Q: The target is a Type II bacterial toxin-antitoxin system ParE-like toxin domain-containing protein.

Target sequence: MTDIKIWQMPAFKKAYKKLPSTHMLVVDEAIRAIVNNPSIGEEKKGDLSGVSVYKFKINHQQMLLAYEWDYENRILLALGVHENFYRDLKGKQ

Starting nanobody, numbered sequentially along the chain: EVQLVESGGGVVQPGGSLRLSCAASGFTIKDFVLYWYRQAAGIERELIASITVSGRTIYVDSVKGRFTISRDNSENTMYLQMNSLRAEDTGLYYCTAWDWDIDNDVSDAREYWGQGTLVTVSS

Predicted structure:
């Protein structure tokens, strides 16, 4: 059985730690979903090629979790809301 | 053999209390984030509470103030104290252990699940 490793990049860690506690539970579920089925997110093109984005809701607000993956790894890149997420993921303008 | 075994479920009247236990064998819980889930018939499992490695507790709003998650690393056991039970709390309760932790840069993503213990809240 191949062990899967979860890696956490600084932007993801920073965003996660700013969440209200109950939102952390929902994000934990999103991470678990990505670990178990990494195809759940939408694969991006262009500047974000190789990045997948999983969209999910906390209450009525859409959240986005950007990650990369292969057979043995899930690399959590960023977490945010729709309006600022893609701008921040591309490295801020 | 790695196992999580829940116990303490049963039938209780509205307003009553139950204490669930989740005993681990084959691994030590001290390095794991621990969770309680519940599942009512015909509905997806709901994550209701977690307790981190450091002992920080988190609850969903529907159980906050009524349920208390705790861990006893020396007994390798987690607990869920359920007070002021309501009919909507009826369901199958699962414990899980997951060694993902925000404080680590890398985790092995090992996840263990129990088989569940039934809680029925009815007159």

A: Every effect described here rests on a model's assessment of a predicted interface, so structures and outcomes alike are computed, not measured.

Q: What does S50W/I58L/W100M do to the nanobody?

A: It is predicted to bind much more weakly than the starting design. In CDR3, W100 lies against target I6, Q8, Y16 and I31, and methionine keeps only Q8 and I31. In CDR2, W50 reaches target S21 and L25, while L58 trades target S21 and M24 for T22. Losing the broad ring may matter, but the three effects can't be separated.

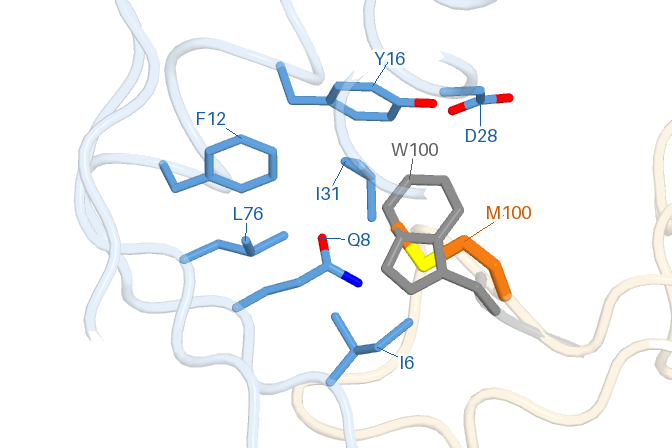
W100M near target I6, Q8, Y16 and I31, with the old side chain gray, the new one orange and target residues blue. These views use one predicted model apiece and draw its polar contacts as dashes; a bond that most other predictions lack is treated as absent in the text.

Q: What about I102L alone?

A: Predicted affinity decreases. I102 in CDR3 touches target F12, K13, Y16 and K17 and makes a backbone hydrogen bond with K13. Leucine retains only Y16, and binder D103 loses its salt bridge to target K17. The two side chains are the same size, so shape is the likely cause.

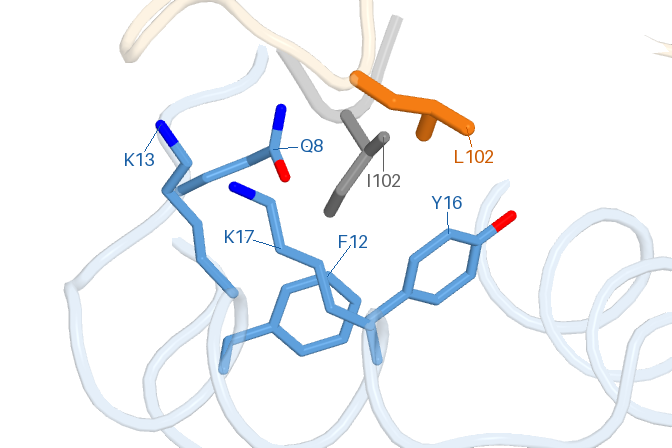
I102L beside target F12, K13, Y16 and K17.

Q: How does W100I/I102M/E111D compare?

A: It ranks about the same, so the starting design stays. I100 touches only target I6, and M102 only target Y16. Further along CDR3, D111 keeps the salt bridge to target R32, which gains contacts with binder Y35 and T96. Gains there may offset the lost packing.

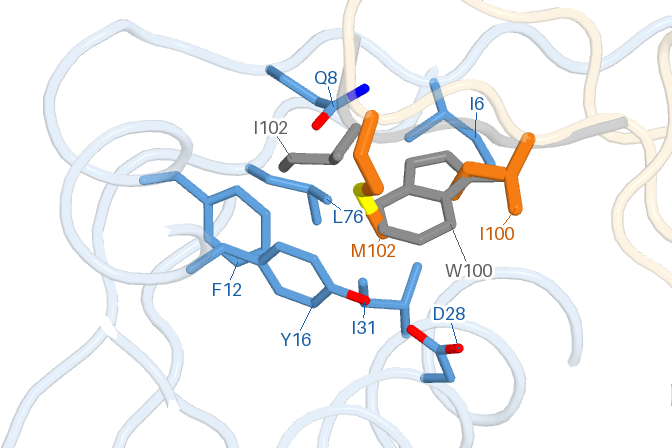
W100I and I102M among target I6, F12, Y16 and I31.

Q: And I102P/N104S/D108N?

A: This variant is predicted to bind more tightly and becomes the running best. P102 keeps target Y16 and makes a backbone hydrogen bond with target Q8, as position 104 does before and after. N108 replaces a salt bridge to target K5 with a hydrogen bond, and binder W100 gains target D28 and L76. Proline may steady the loop, though no single mutation can take the credit.

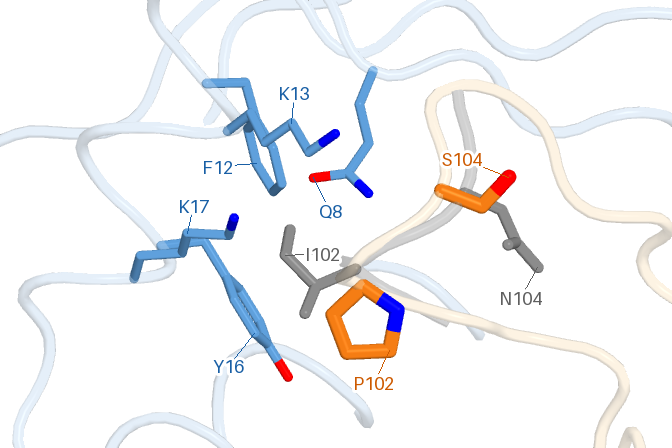
I102P and N104S near target Q8, K13 and Y16.

Q: With those carried forward, what does R56W/W100M/V106S give?

A: It ranks far lower, and the model can't place it reliably on the target. In the running best, R56 in CDR2 only grazes target M24, but W100 fills a largely hydrophobic patch and V106 rests against target K5 and W7. Shrinking those two side chains plausibly removes important packing.

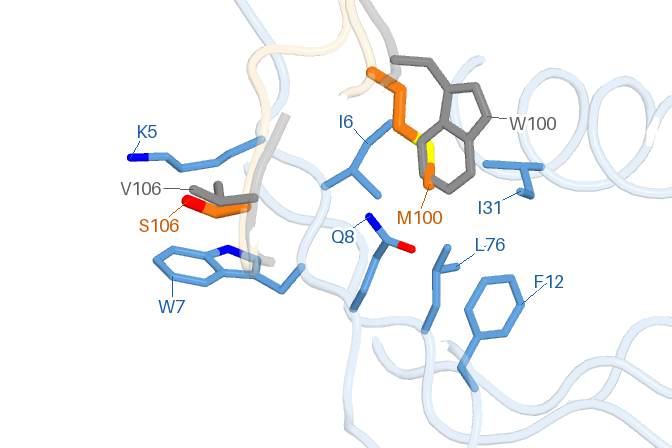
W100M and V106S with target K5, I6, W7 and I31.

Q: What happens with W100S/D101A/D105Y?

A: Predicted affinity decreases sharply, again without a trustworthy structure. Serine can't cover the surface W100 does, and tyrosine lacks the charge that pairs D105 with target K13. D101 has only a marginal contact with target Q8, so the other two mutations are likelier causes.

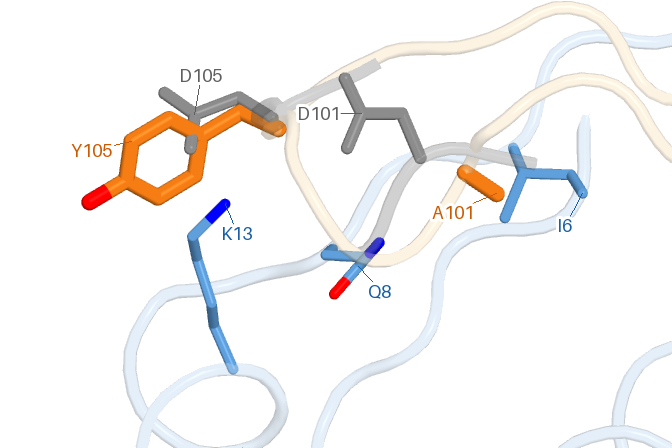
D101A and D105Y near target I6, Q8 and K13.

Q: How does A109G/R110P/E111D fare?

A: Predicted binding is essentially unchanged, and the variant isn't kept. A109 sits against target I4, I6 and V35 and pairs its backbone with I4, whereas glycine only brushes I4 and I6. P110 touches target D3 but gives up the salt bridge to it. With D111, binder Y35 and T96 again engage target R32, perhaps balancing those losses.

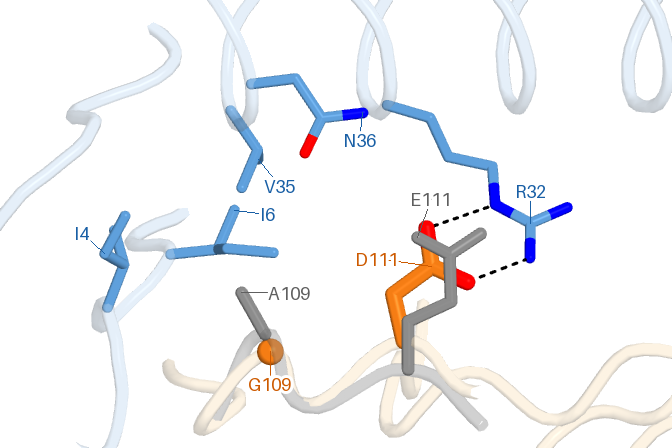
A109G and E111D beside target I4, I6, R32 and V35.

Q: What about D103Y/S104T/V106I?

A: The combination is computed to be unfavorable. Y103 leans on target K17 but lacks aspartate's salt bridge to it and the backbone hydrogen bond with target K13. T104 still bonds to target Q8, and I106 still meets target K5 and W7. That points tentatively to the lost charge beside two lysines.

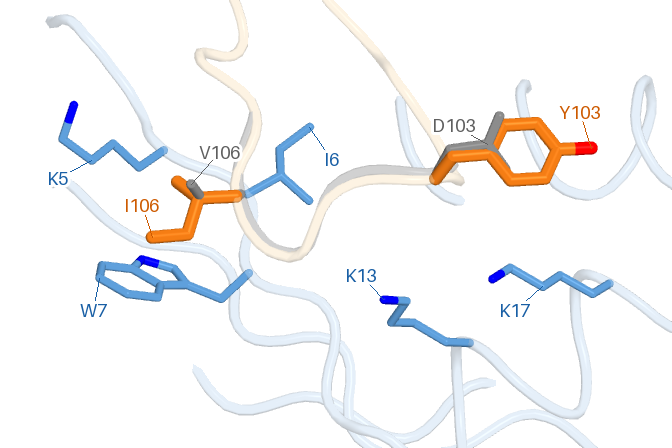
D103Y and V106I with target K5, W7, K13 and K17.

Q: And D105L by itself?

A: It is predicted to bind worse. Leucine preserves the backbone pairing with target Q8 but can't form the salt bridge with target K13, and binder Y35 also loses its packing against target D28. This single mutation is more direct evidence that the target's lysines favor an acidic partner.

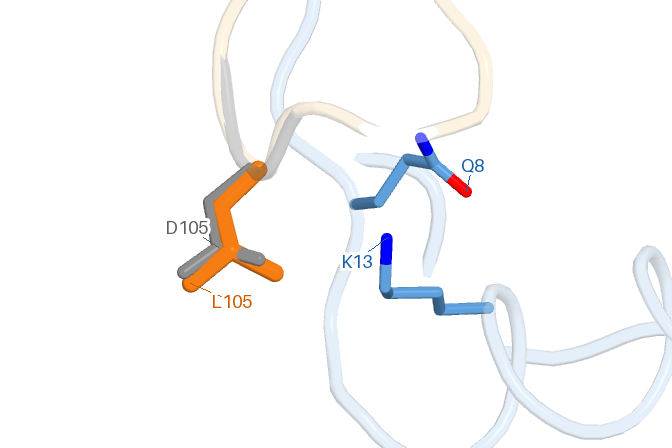
D105L next to target Q8 and K13.

Q: What does S50D do in CDR2?

A: It ranks lower. Serine scarcely reaches target L25. Aspartate makes fuller contact there, but brings a negative charge close to target D28, and binder Y35 loses its packing against that residue. Repulsion probably outweighs the added contact.

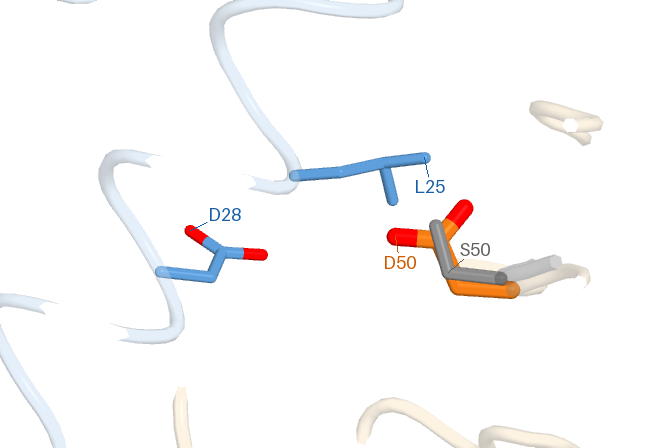
S50D near target L25 and D28.

Q: What about E111D on its own?

A: Predicted affinity increases, making this the running best. Both acids form a salt bridge with target R32, but with the shorter one, R32 also lies against binder Y35 and hydrogen-bonds to binder T96. That arrangement seems worth losing the bond from binder Y37 to R32 and the bridge from binder R110 to target D3. It also suggests that the accompanying mutations cancel this benefit in the earlier E111D variants.

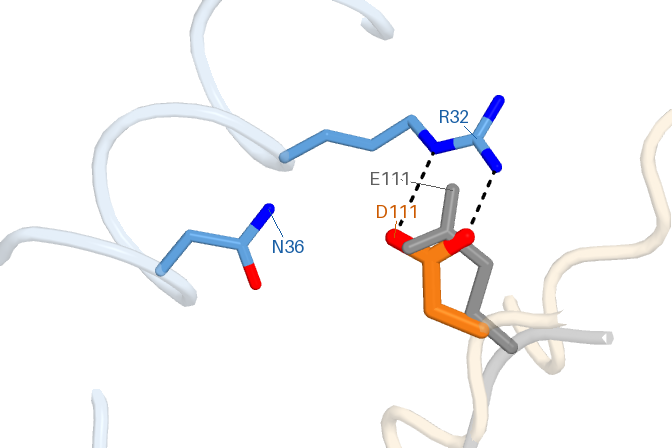
E111D beside target R32 and N36.

Q: Building on that, how does A109M do?

A: It is predicted to bind far more weakly. Methionine keeps the backbone pairing with target I4 and touches target I4 and V35, but loses target I6, while binder I58 loses target M24. The site may be too tight for a long side chain, although these modest contact changes don't explain so large a drop.

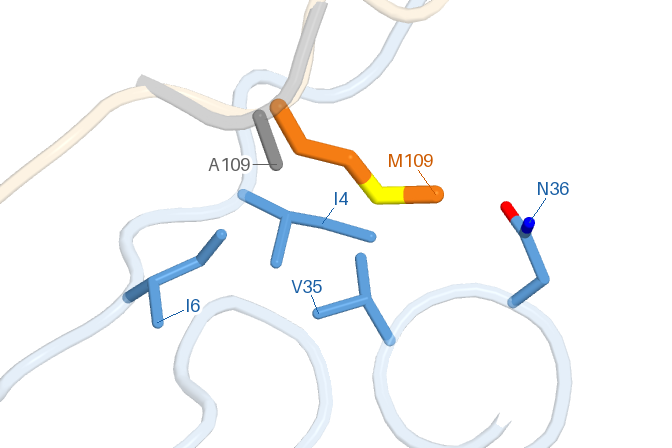
A109M among target I4, I6 and V35.

Q: And K30R in CDR1?

A: The ranking hardly moves, and K30 stays. Neither side chain makes a lasting contact with the target, and both are positively charged, so the interface has little reason to respond.

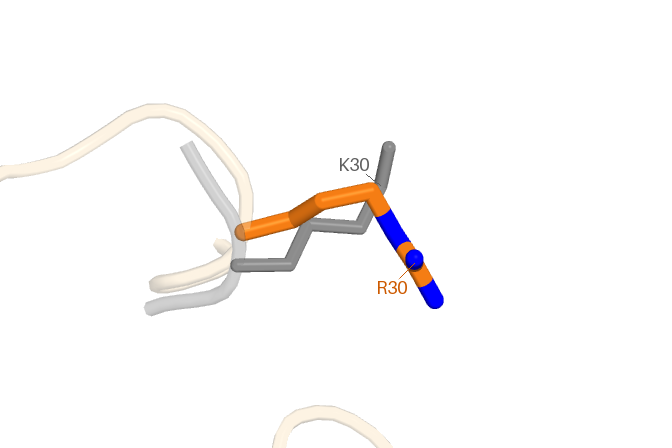
K30R, with no target residue close enough to be drawn.

Q: What comes of W98Q/D103E/S104E?

A: It is computed to be strongly unfavorable, with no dependable binding geometry. In the running best, W98 in CDR3 contacts target I6, D28, I31 and R32, while D103 and S104 make backbone hydrogen bonds with target K13 and Q8. Polar glutamine probably suits the isoleucines poorly, but the two glutamates may contribute.

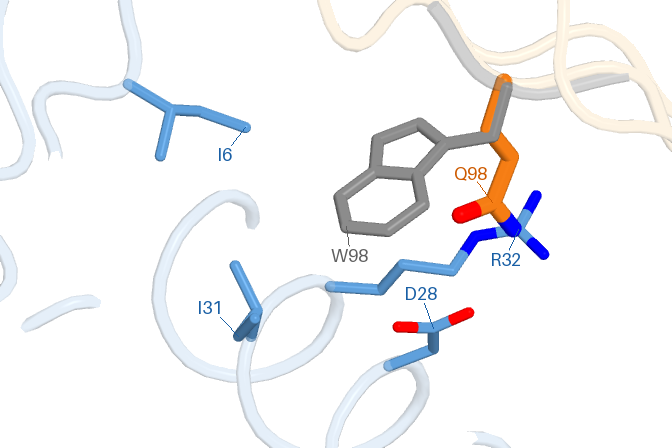
W98Q laid onto the earlier design's pose, with target I6, D28, I31 and R32.

Q: How about W98F?

A: This one is predicted to bind better and is carried forward as the running best. Phenylalanine keeps target I6, I31 and R32 and exchanges target D28 for V35. Binder W100 adds target F12, binder S107 adds packing against target I6, and binder R110 regains its bridge to target D3. The smaller ring seems to fit this hydrophobic surface while letting its neighbors settle.

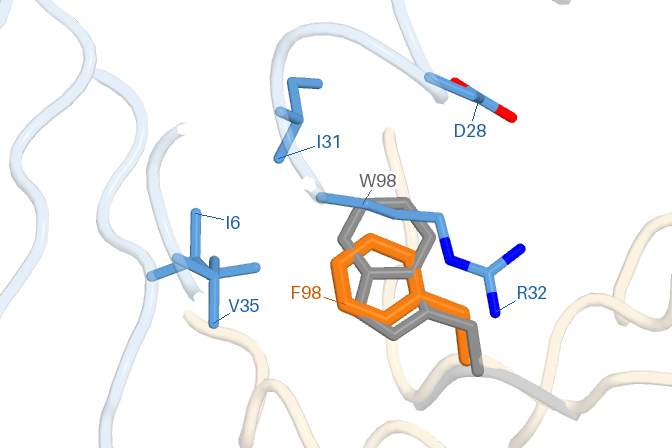
W98F among target I6, I31, R32 and V35.

Q: What does V106L change?

A: Predicted affinity stays about level, so valine remains. Both side chains rest against target K5 and W7, though binder F98 loses target V35 in the variant. The position appears to accept a slightly larger hydrophobic residue without benefiting from it.

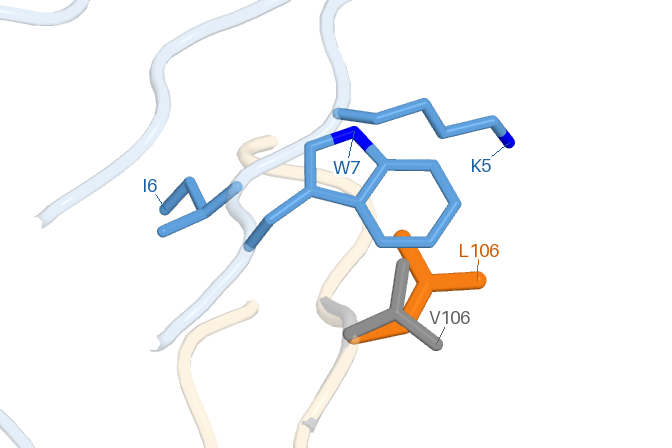
V106L alongside target K5, I6 and W7.

Q: And V33T/S104N/S107N?

A: It ranks roughly level with the running best and isn't adopted. Position 33 in CDR1 only skims target D28 either way. N104 keeps the backbone hydrogen bond with target Q8, and N107 keeps the backbone pairing with target I6 while losing its packing there. Bonds made through the backbone may explain the tolerance.

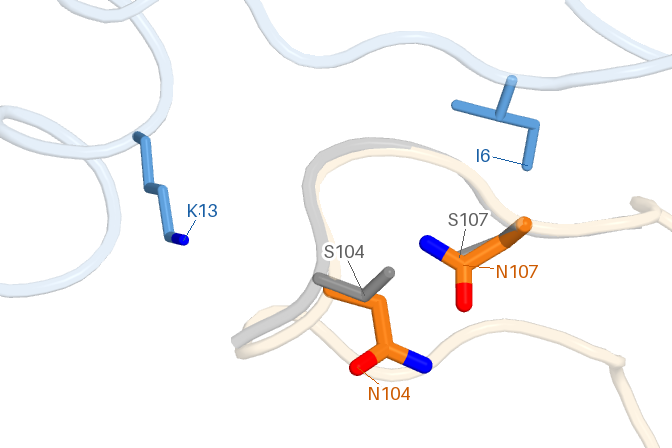
S104N and S107N with target I6 and K13.

Q: How does T96Q/S107M/D111E turn out?

A: It is predicted to bind more weakly. Q96 touches target R32 without threonine's hydrogen bond, and E111 bonds to target N36 instead of forming the salt bridge with R32. Binder Y35 and W113 also lose R32, although binder Y37 regains it. M107 preserves serine's contacts with target I6, so disruption around the arginine is the likelier cause.

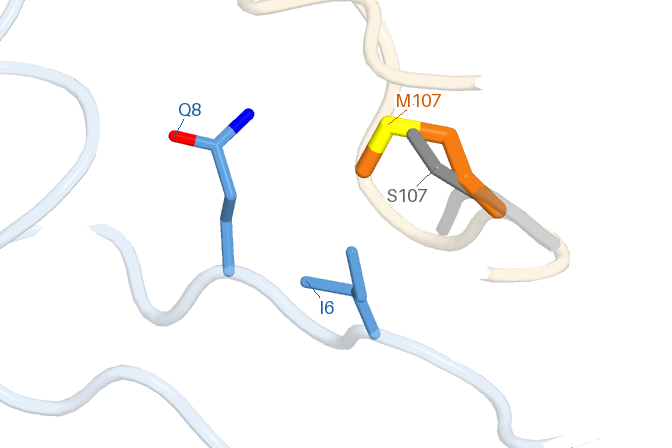
S107M near target I6 and Q8.

Q: Which design is best overall?

A: The one carrying W98F/I102P/N104S/D108N/E111D. It ranks far higher than the starting design, and its interface is predicted with confidence.

Final sequence: EVQLVESGGGVVQPGGSLRLSCAASGFTIKDFVLYWYRQAAGIERELIASITVSGRTIYVDSVKGRFTISRDNSENTMYLQMNSLRAEDTGLYYCTAFDWDPDSDVSNARDYWGQGTLVTVSS

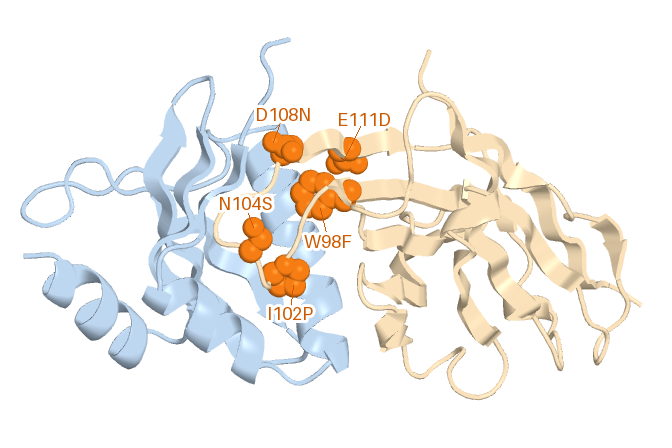
The whole final complex, with the target pale blue, the binder pale orange and side chains that differ from the start as orange spheres.

Q: What does this target want from a binder?

A: The predictions favor an interface carried mainly by CDR3. At its hydrophobic center, binder F98 and W100 cover the surface around target I6 and I31. Phenylalanine is preferred to tryptophan at 98. Most variants lacking W100 rank far lower, but all carry other mutations, and the one with isoleucine holds level. Binder D105 and S107 pair backbone to backbone with the target strand at Q8 and I6, with an aliphatic residue at 106 and a small alanine at 109. Proline at 102 is favored as part of a group with S104 and N108.

Around that center, the predictions favor complementary charges: binder D103 and D105 facing target K17 and K13, and a short acid at 111 holding target R32 together with binder T96 and Y35. Binder Y35, Y37, L47 and I58 extend the contact along the target helix from S21 to E29.

The changes to avoid, by these predictions, are a long side chain at binder 109, leucine at 102, an acid at 50 near target D28, loss of the acids facing the lysines and, less certainly, polar replacements for the rings at 98 and 100. Conservative changes at binder 30, 33, 104, 106 and 107 appear to offer little.